# Side-chain edits in a nanobody against nicotinamidase

The target was nicotinamidase from Saccharomycetales.

Target sequence: MTKKALVVVDLQEDFLEPTGSLKIKRSKEIISQIIDILHEKTFDLYIATLDWHPANHTSFASQHGVEPFTELEFHHPETGEAKKQFVWPDHCIQNTHGSRLAPSFAEAFDKLPTNKKSIIKKGYLQDREYYSCFQDTWGIHHTEIEGLLKDNQIKEVTFVGLAYDYCVLNSAIDCAHQKFKTFVVKSLCRSVSEENDERTTTMYKKNGVTVVDSILEVL

Starting nanobody, numbered sequentially rather than by an antibody scheme: EVQLLESGGGEVQPGGSLRLSCAASGFAVSEFAMSWYRQAPGKQREWVSTIFPDGPTYYAESVKGRFTISRDNAKNTLYLQMSSLRAEDTAVYYCAAVAARKIGNVWFTPVGSAYWGQGTLVTVKP

Predicted starting complex, target first:
């Protein structure tokens, strides 16, 4: 009676080739395989996450007057502690084409039973970066995903989507830290910087996340 | 030209007090994120305290309650009032300034763009 959730991270137009503003190499390759998993209906809960930014969001290089992919120091609003984070091209702006789920995935997701699916939006507070679908990078603001998982008595959570080295990574780590048995299917993720994937996989394992090569390993 | 000149270091007994000053020129201290850092012999430089342009102050846990950062905009000078000094506070203390930008409630600073003073030595005697 182990209840299982699938979390599809940020499968959105702005992360997709050929035209996404923050497109990820080979990103379209995972869409049909993820749709096949939805059709098999082997999970108890299906979650799709969305980067959902206001037009003036702090993650945008345009808001800082710097080039995209510039690293800045962000200062914790309560403690003053600094950390380094990249700023990006404008992406996933609320209610724009770029923020939409991939159309074929959105169609398949929409056909799932209402009581077995949910959309979790992140990054809608202007001054907060959310790589994780659980919380902002400071751990101050939390999304509803943890409550959703607990209310559905979920014990095991599997992550797929974009990007292996950012939103998937941070979401899976936060998930494992909340004591869910956590898997990432690497073949169903794509990386911003795939040259670093071995180091990224080490980070998953160090934080209690099991990285697998096929969805069959978590069924 | 941006310059930062620290002063006020010296020797002090445990439990004693010192006030460090950092005289700034070439910019207004009220418009920058102003910080104190320190470096003990054989250790990495560590953050001590910051005051942001809008006035909020922040402290490393190791000095919270004992040290107070402030500025005097008319004198264009940053201060660090140190009290209840301990042997582990022995270090060279550095003033740092970096242009800062606020979005919402969060301050941002460019990486690697801080201006640094030459430092002032604080020695807490055994």
């Amino acid at each position: 009676m182990t209840k299982k959730a699938l979390v599809v991270v940020d499968l959105q137009e702005d992360f997709l080739e050929p035209t996404g503003s923050l497109k990820i190499k080979r990103s379209k390759e995972i869409i049909s395989q993820i749709i096949d998993i939805l059709h098999e209906k082997t999970f108890d809960l299906y979650i799709a996450t969305l980067d959902w930014h206001p037009a003036n969001h702090t993650s945008f290089a345009s808001q800082h007057g710097v080039e995209p992919f510039t690293e800045l120091e962000f200062h914790h609003p309560e403690t003053g502690e600094a950390k380094k984070q990249f700023v990006w091209p404008d992406h996933c702006i609320q209610n724009t084409h770029g923020s939409r789920l991939a159309p074929s995935f959105a169609e398949a997701f929409d056909k799932l039973p209402t009581n077995k699916k949910s959309i979790i939006k992140k990054g809608y507070l202007q001054d907060r970066e959310y790589y994780s679908c659980f919380q902002d990078t400071w751990g101050i603001h939390h999304t509803e995903i943890e409550g959703l998982l607990k209310d559905n008595q979920i014990k095991e959570v599997t992550f797929v989507g974009l990007a292996y080295d950012y939103c998937v990574l941070n979401s899976a780590i936060d998930c494992a830290h909340q004591k869910f048995k956590t898997f990432v299917v690497k073949s169903l993720c794509r990386s911003v910087s795939e040259e670093n994937d071995e180091r990224t996989t080490t980070m998953y394992k160090k934080n209690g996340v099991t990285v697998v090569d096929s969805i069959l390993e978590v069924l | 030209e941006v310059q930062l000149l620290e002063s006020g270091g010296g020797e002090v007994q445990p439990g004693g007090s010192l006030r460090l000053s950092c005289a700034a020129s070439g910019f207004a201290v009220s418009e920058f994120a102003m910080s104190w850092y320190r470096q003990a012999p054989g250790k990495q430089r560590e953050w001590v305290s910051t005051i942001f342009p809008d006035g909020p102050t922040y402290y490393a846990e190791s000095v919270k309650g004992r040290f107070t950062i402030s500025r005097d905009n008319a004198k264009n000078t940053l201060y660090l009032q140190m009290s209840s000094l301990r042997a582990e506070d022995t270090a060279v203390y550095y003033c740092a300034a970096v242009a800062a930008r606020k979005i919402g409630n969060v301050w941002f600073t460019p990486v690697g763009s801080a201006y640094w003073g030459q430092g002032t030595l604080v020695t807490v005697k055994p």

All structures and binding effects were predicted by computation, and none was measured experimentally.

## 1. Ile103Val + Thr109Glu

Both edits lay in the nanobody's CDR3 loop. Ile103 had rested against target Thr58, Gln63, His64 and Gln126. Thr109 had paired backbones with target Glu73, made further hydrogen bonds to Glu73 and His75, and leaned on His75.

Computed binding went down sharply, so the starting design remained the template, the best design so far. The mutant could not be placed reliably on the target. A glutamate beside Glu73 may have been repelled, but the two edits were not separated.

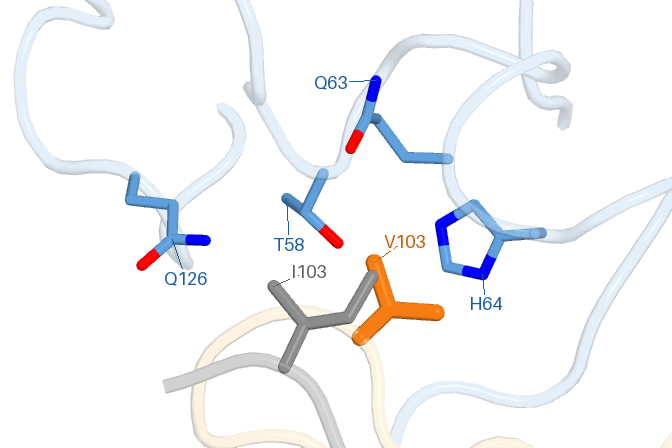
Ile103Val laid onto the template's pose near target Thr58, Gln63, His64 and Gln126, with the old side chain gray, the new one orange and target residues blue. Only one of the repeated predictions is pictured each time, with dashes for its possible hydrogen bonds; the discussion ignores those that don't recur across predictions.

## 2. Trp107Phe + Thr109Lys

In CDR3, Trp107 had lain against target His75 and shared a backbone hydrogen bond with it, next to the bonds from Thr109 to Glu73 and His75.

This mutant was a far poorer predicted binder and was dropped. It gave no dependable pose, and neither edit could be blamed alone. Both mutants so far had replaced Thr109, with opposite charges, hinting that a small hydroxyl side chain suited this target strand.

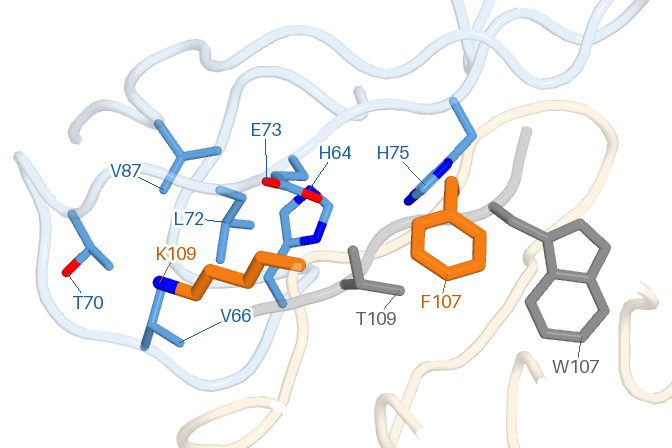
Trp107Phe + Thr109Lys laid onto the template's pose, with target residues including Leu72, Glu73 and His75.

## 3. Arg101His

Arg101 in CDR3 had only grazed target Gln63 and His64.

Predicted binding was stronger, and Arg101His entered the template. The new histidine sat against target His64 and hydrogen-bonded to it. A compact ring able to donate or accept a hydrogen bond probably fitted there better than a long, flexible arginine.

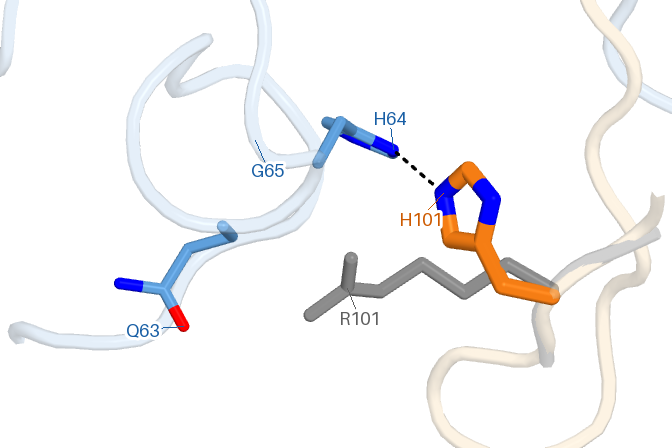
Arg101His with target Gln63, His64 and Gly65.

## 4. Ile103Leu + Val111Glu

Within CDR3, Ile103 had contacted target Thr58, Gln63, His64 and Gln126, while Val111 had met Glu71, Leu72 and Lys84.

The result was a large predicted loss, and the template stood. No trustworthy pose emerged. One plausible cause was the negative charge at nanobody position 111, next to the target's acidic Glu71 and nonpolar Leu72, although this mutant alone could not establish that.

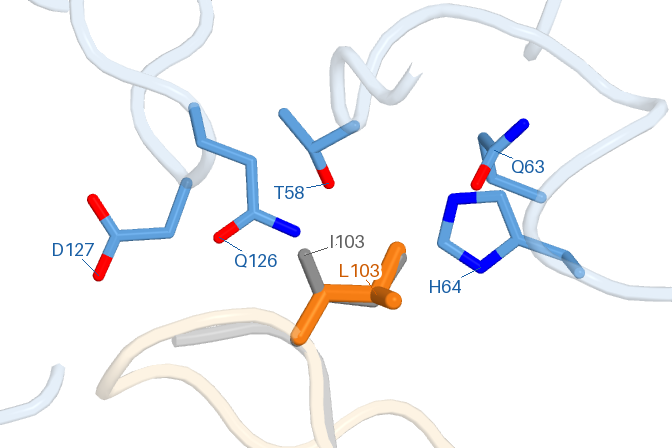
Ile103Leu with target Thr58, Gln63, His64, Gln126 and Asp127.

## 5. Asn105Asp

Asn105 in CDR3 had hydrogen-bonded through its backbone to target Asp127.

Computed binding hardly moved, and the edit was not kept. Aspartate preserved the bond while bringing a like charge close to Asp127. The swap was probably tolerated because the bond did not involve the nanobody's side chain.

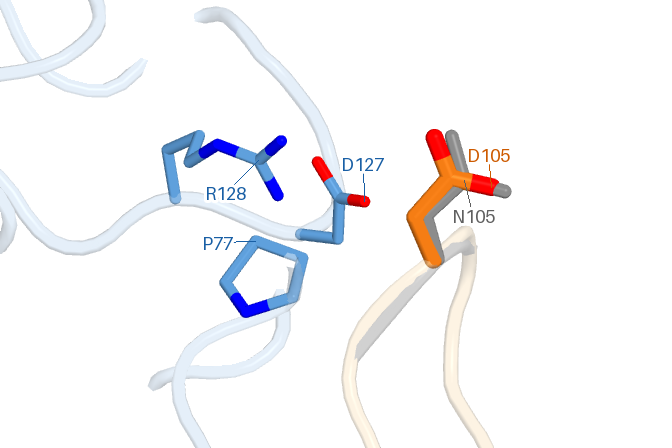
Asn105Asp with target Pro77, Asp127 and Arg128.

## 6. Phe108Ile

The ring of CDR3 residue Phe108 had pressed against target His64 and Phe74.

The mutant was predicted to bind better and became the template. Isoleucine kept both contacts and also reached target Leu72, although nanobody Ile103 lost its contact with Gln63. A branched aliphatic chain may have matched this largely nonpolar patch more closely than a flat ring.

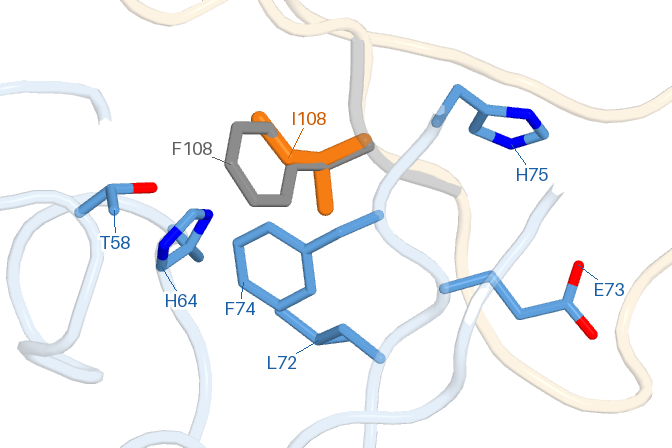
Phe108Ile with target residues including His64, Leu72 and Phe74.

## 7. Tyr59Thr + Asn105Arg

Tyr59 in CDR2 had made no lasting target contact, whereas Asn105 had its backbone bond to target Asp127.

Predicted binding was about the same, so neither edit was retained. Thr59 stayed off the target. Arg105 kept the backbone bond, touched target Pro77 and formed a salt bridge with Glu78, but also approached the positive Arg128. That repulsion may have offset the attraction, and exposed salt bridges often contribute little.

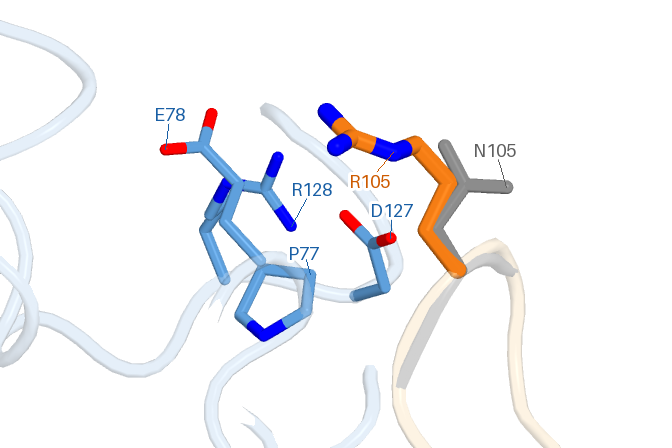
Asn105Arg with target Pro77, Glu78, Asp127 and Arg128.

## 8. Ile103Leu

In the current template, Ile103 had lain against target Thr58, His64, Gln126 and Asp127.

There was no clear predicted gain or loss, and isoleucine stayed. Leucine touched only Thr58 and His64, suggesting that the other two contacts mattered little. This also pointed to Val111Glu as the likelier cause of the loss in mutant 4, though the template had since changed.

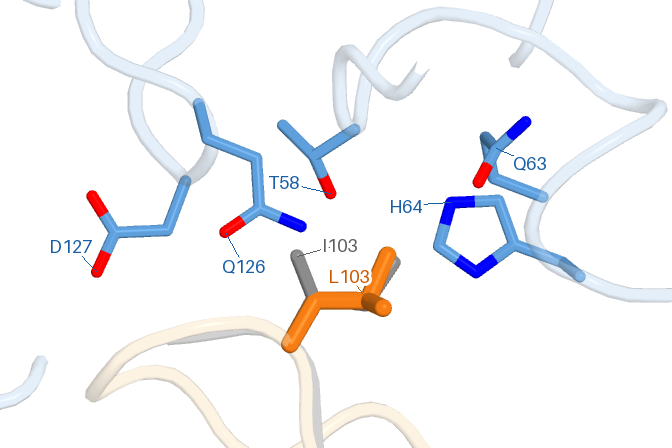
Ile103Leu beside target Thr58, Gln63, His64, Gln126 and Asp127.

## 9. Pro110Ala

Pro110 in CDR3 had just brushed target Leu72.

Computed binding held level, leaving the template unchanged. Alanine made the same faint contact, so the loop apparently did not depend on proline's rigidity here.

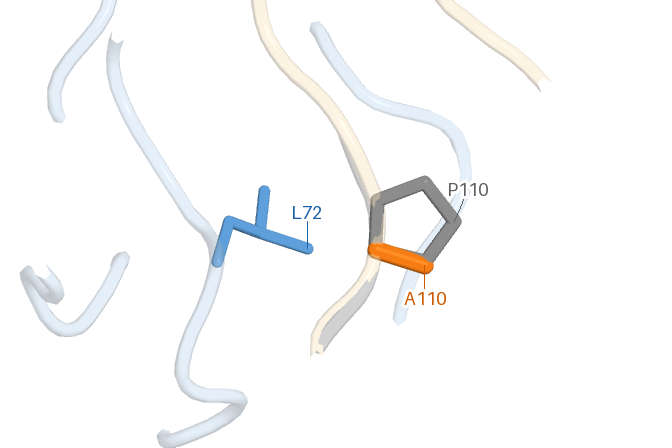
Pro110Ala with target Leu72.

## 10. Val111Pro

Val111 had rested on target Glu71, Leu72 and Lys84.

This mutant was a comparable predicted binder and was not carried forward. Proline kept Glu71 and Leu72 and exchanged Lys84 for Glu73. A small nonpolar residue seemed sufficient, consistent with the suspected cost of glutamate at this position.

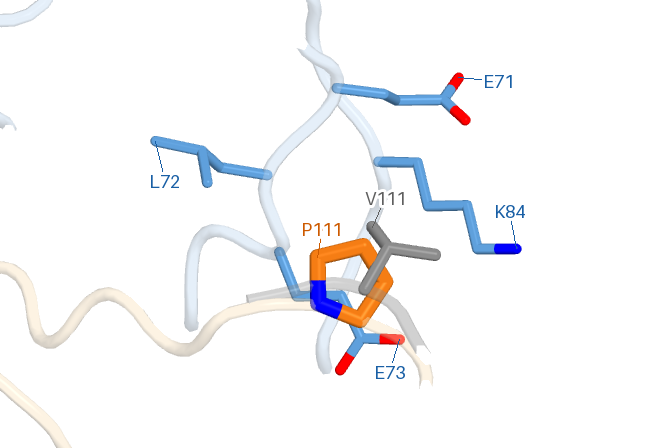
Val111Pro with target Glu71, Leu72, Glu73 and Lys84.

## 11. Ile108Lys

Ile108 had nestled among target His64, Leu72 and Phe74.

Predicted binding was much weaker, and the template kept isoleucine. The mutant had no reliable pose to inspect. Since both phenylalanine and isoleucine had been accommodated, the likely penalty came from putting a charge against a nonpolar surface.

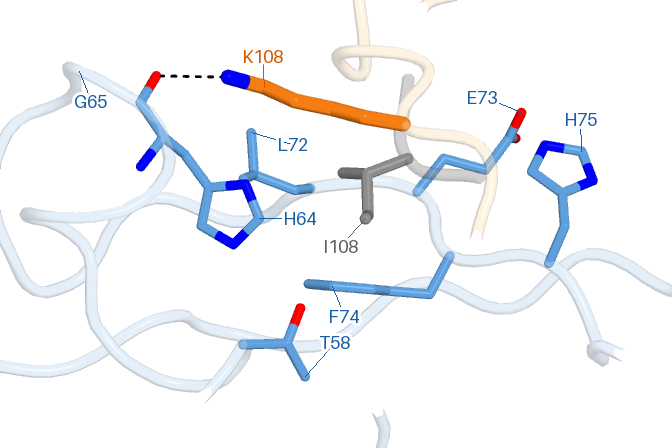
Ile108Lys with target residues including His64, Leu72 and Phe74.

## 12. Phe32Lys + Pro56Thr

Neither Phe32 in CDR1 nor Pro56 in CDR2 had touched the target consistently.

Computed binding went up, and both edits joined the template. The new residues made no stable target contact either, but nanobody Tyr58 now leaned on target Pro77. A shift in loop shape was possible, yet the contacts did not clearly explain the gain, and neither edit could be credited alone.

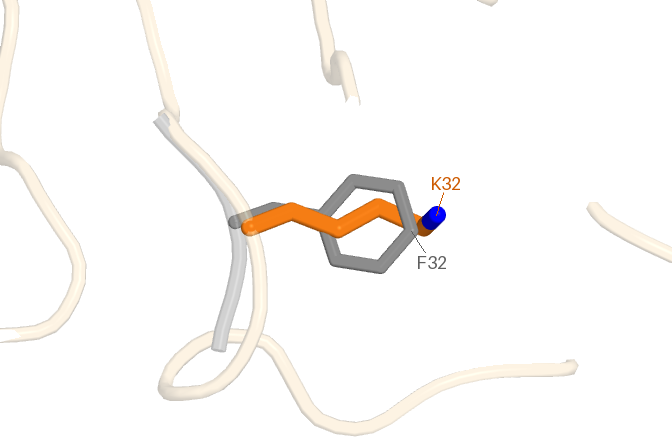
Phe32Lys, with no target residue near enough to draw.

## 13. Ala28Thr

Ala28 in CDR1 had formed no persistent contact with the target.

The mutant was predicted to bind about equally well and was set aside. Threonine likewise stayed clear of the target, probably leaving its hydroxyl no partner across the interface.

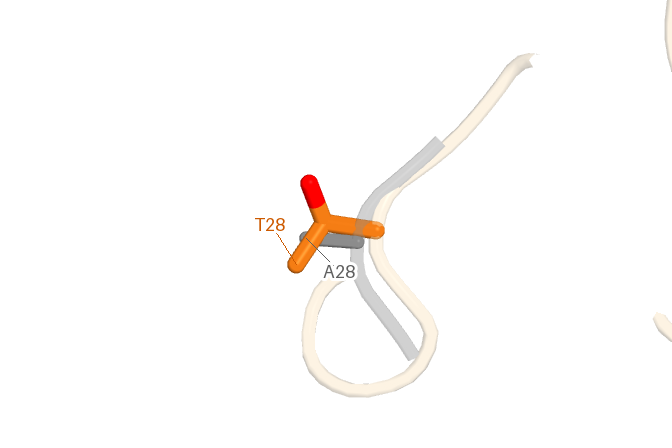
Ala28Thr, with no target residue close enough to show.

## 14. Tyr59Thr

In this template, CDR2 residue Tyr59 had made glancing contact with target Thr79.

Predicted binding was essentially unchanged, and tyrosine stayed. Threonine lost that marginal contact, which apparently had contributed little.

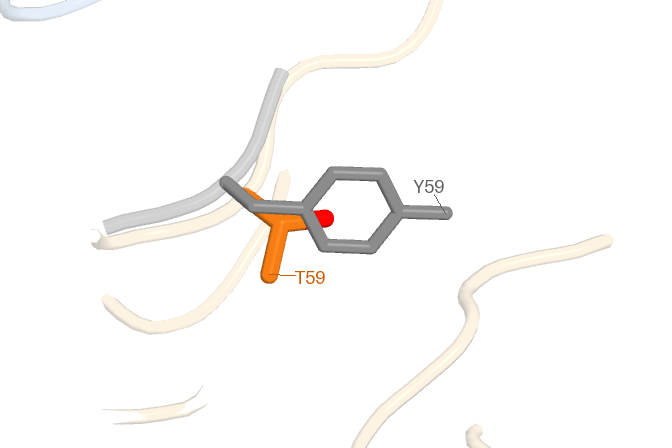
Tyr59Thr, with no target residue within drawing range.

## The final design and what the predictions favored

The best design carried Phe32Lys + Pro56Thr + Arg101His + Phe108Ile. It was a far better predicted binder than the start, with a confidently modelled interface.

Final sequence: EVQLLESGGGEVQPGGSLRLSCAASGFAVSEKAMSWYRQAPGKQREWVSTIFPDGTTYYAESVKGRFTISRDNAKNTLYLQMSSLRAEDTAVYYCAAVAAHKIGNVWITPVGSAYWGQGTLVTVKP

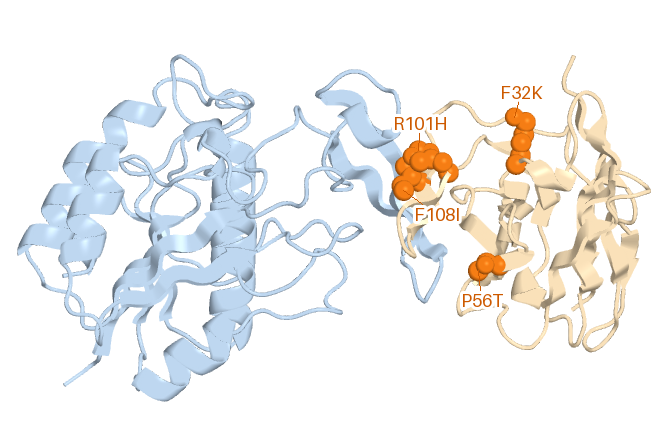
The final complex, with the target pale blue, the nanobody pale orange and side chains that differ from the start as orange spheres.

The predictions favored a CDR3 running along the target strand, with Trp107 and Thr109 pairing backbones with target His75 and Glu73. Nanobody Val106 added contacts with target Phe74, Pro77 and Asp127. Outside CDR3, Phe52 met target His75, Tyr58 covered Pro77 through Gly80, and framework Trp47 touched Gly80 and Glu81.

The clearest preferences were histidine at nanobody position 101, bonding to target His64, and a branched nonpolar residue at 108, against His64, Leu72 and Phe74. Position 103 accepted isoleucine or leucine, 111 accepted valine or proline, and 105 tolerated either charge. Lys32 and Thr56 were favored as a pair, for unclear reasons.

The predictions argued against lysine at 108. Less certainly, because those edits came with others, they also favored keeping charged side chains out of 109 and glutamate out of 111.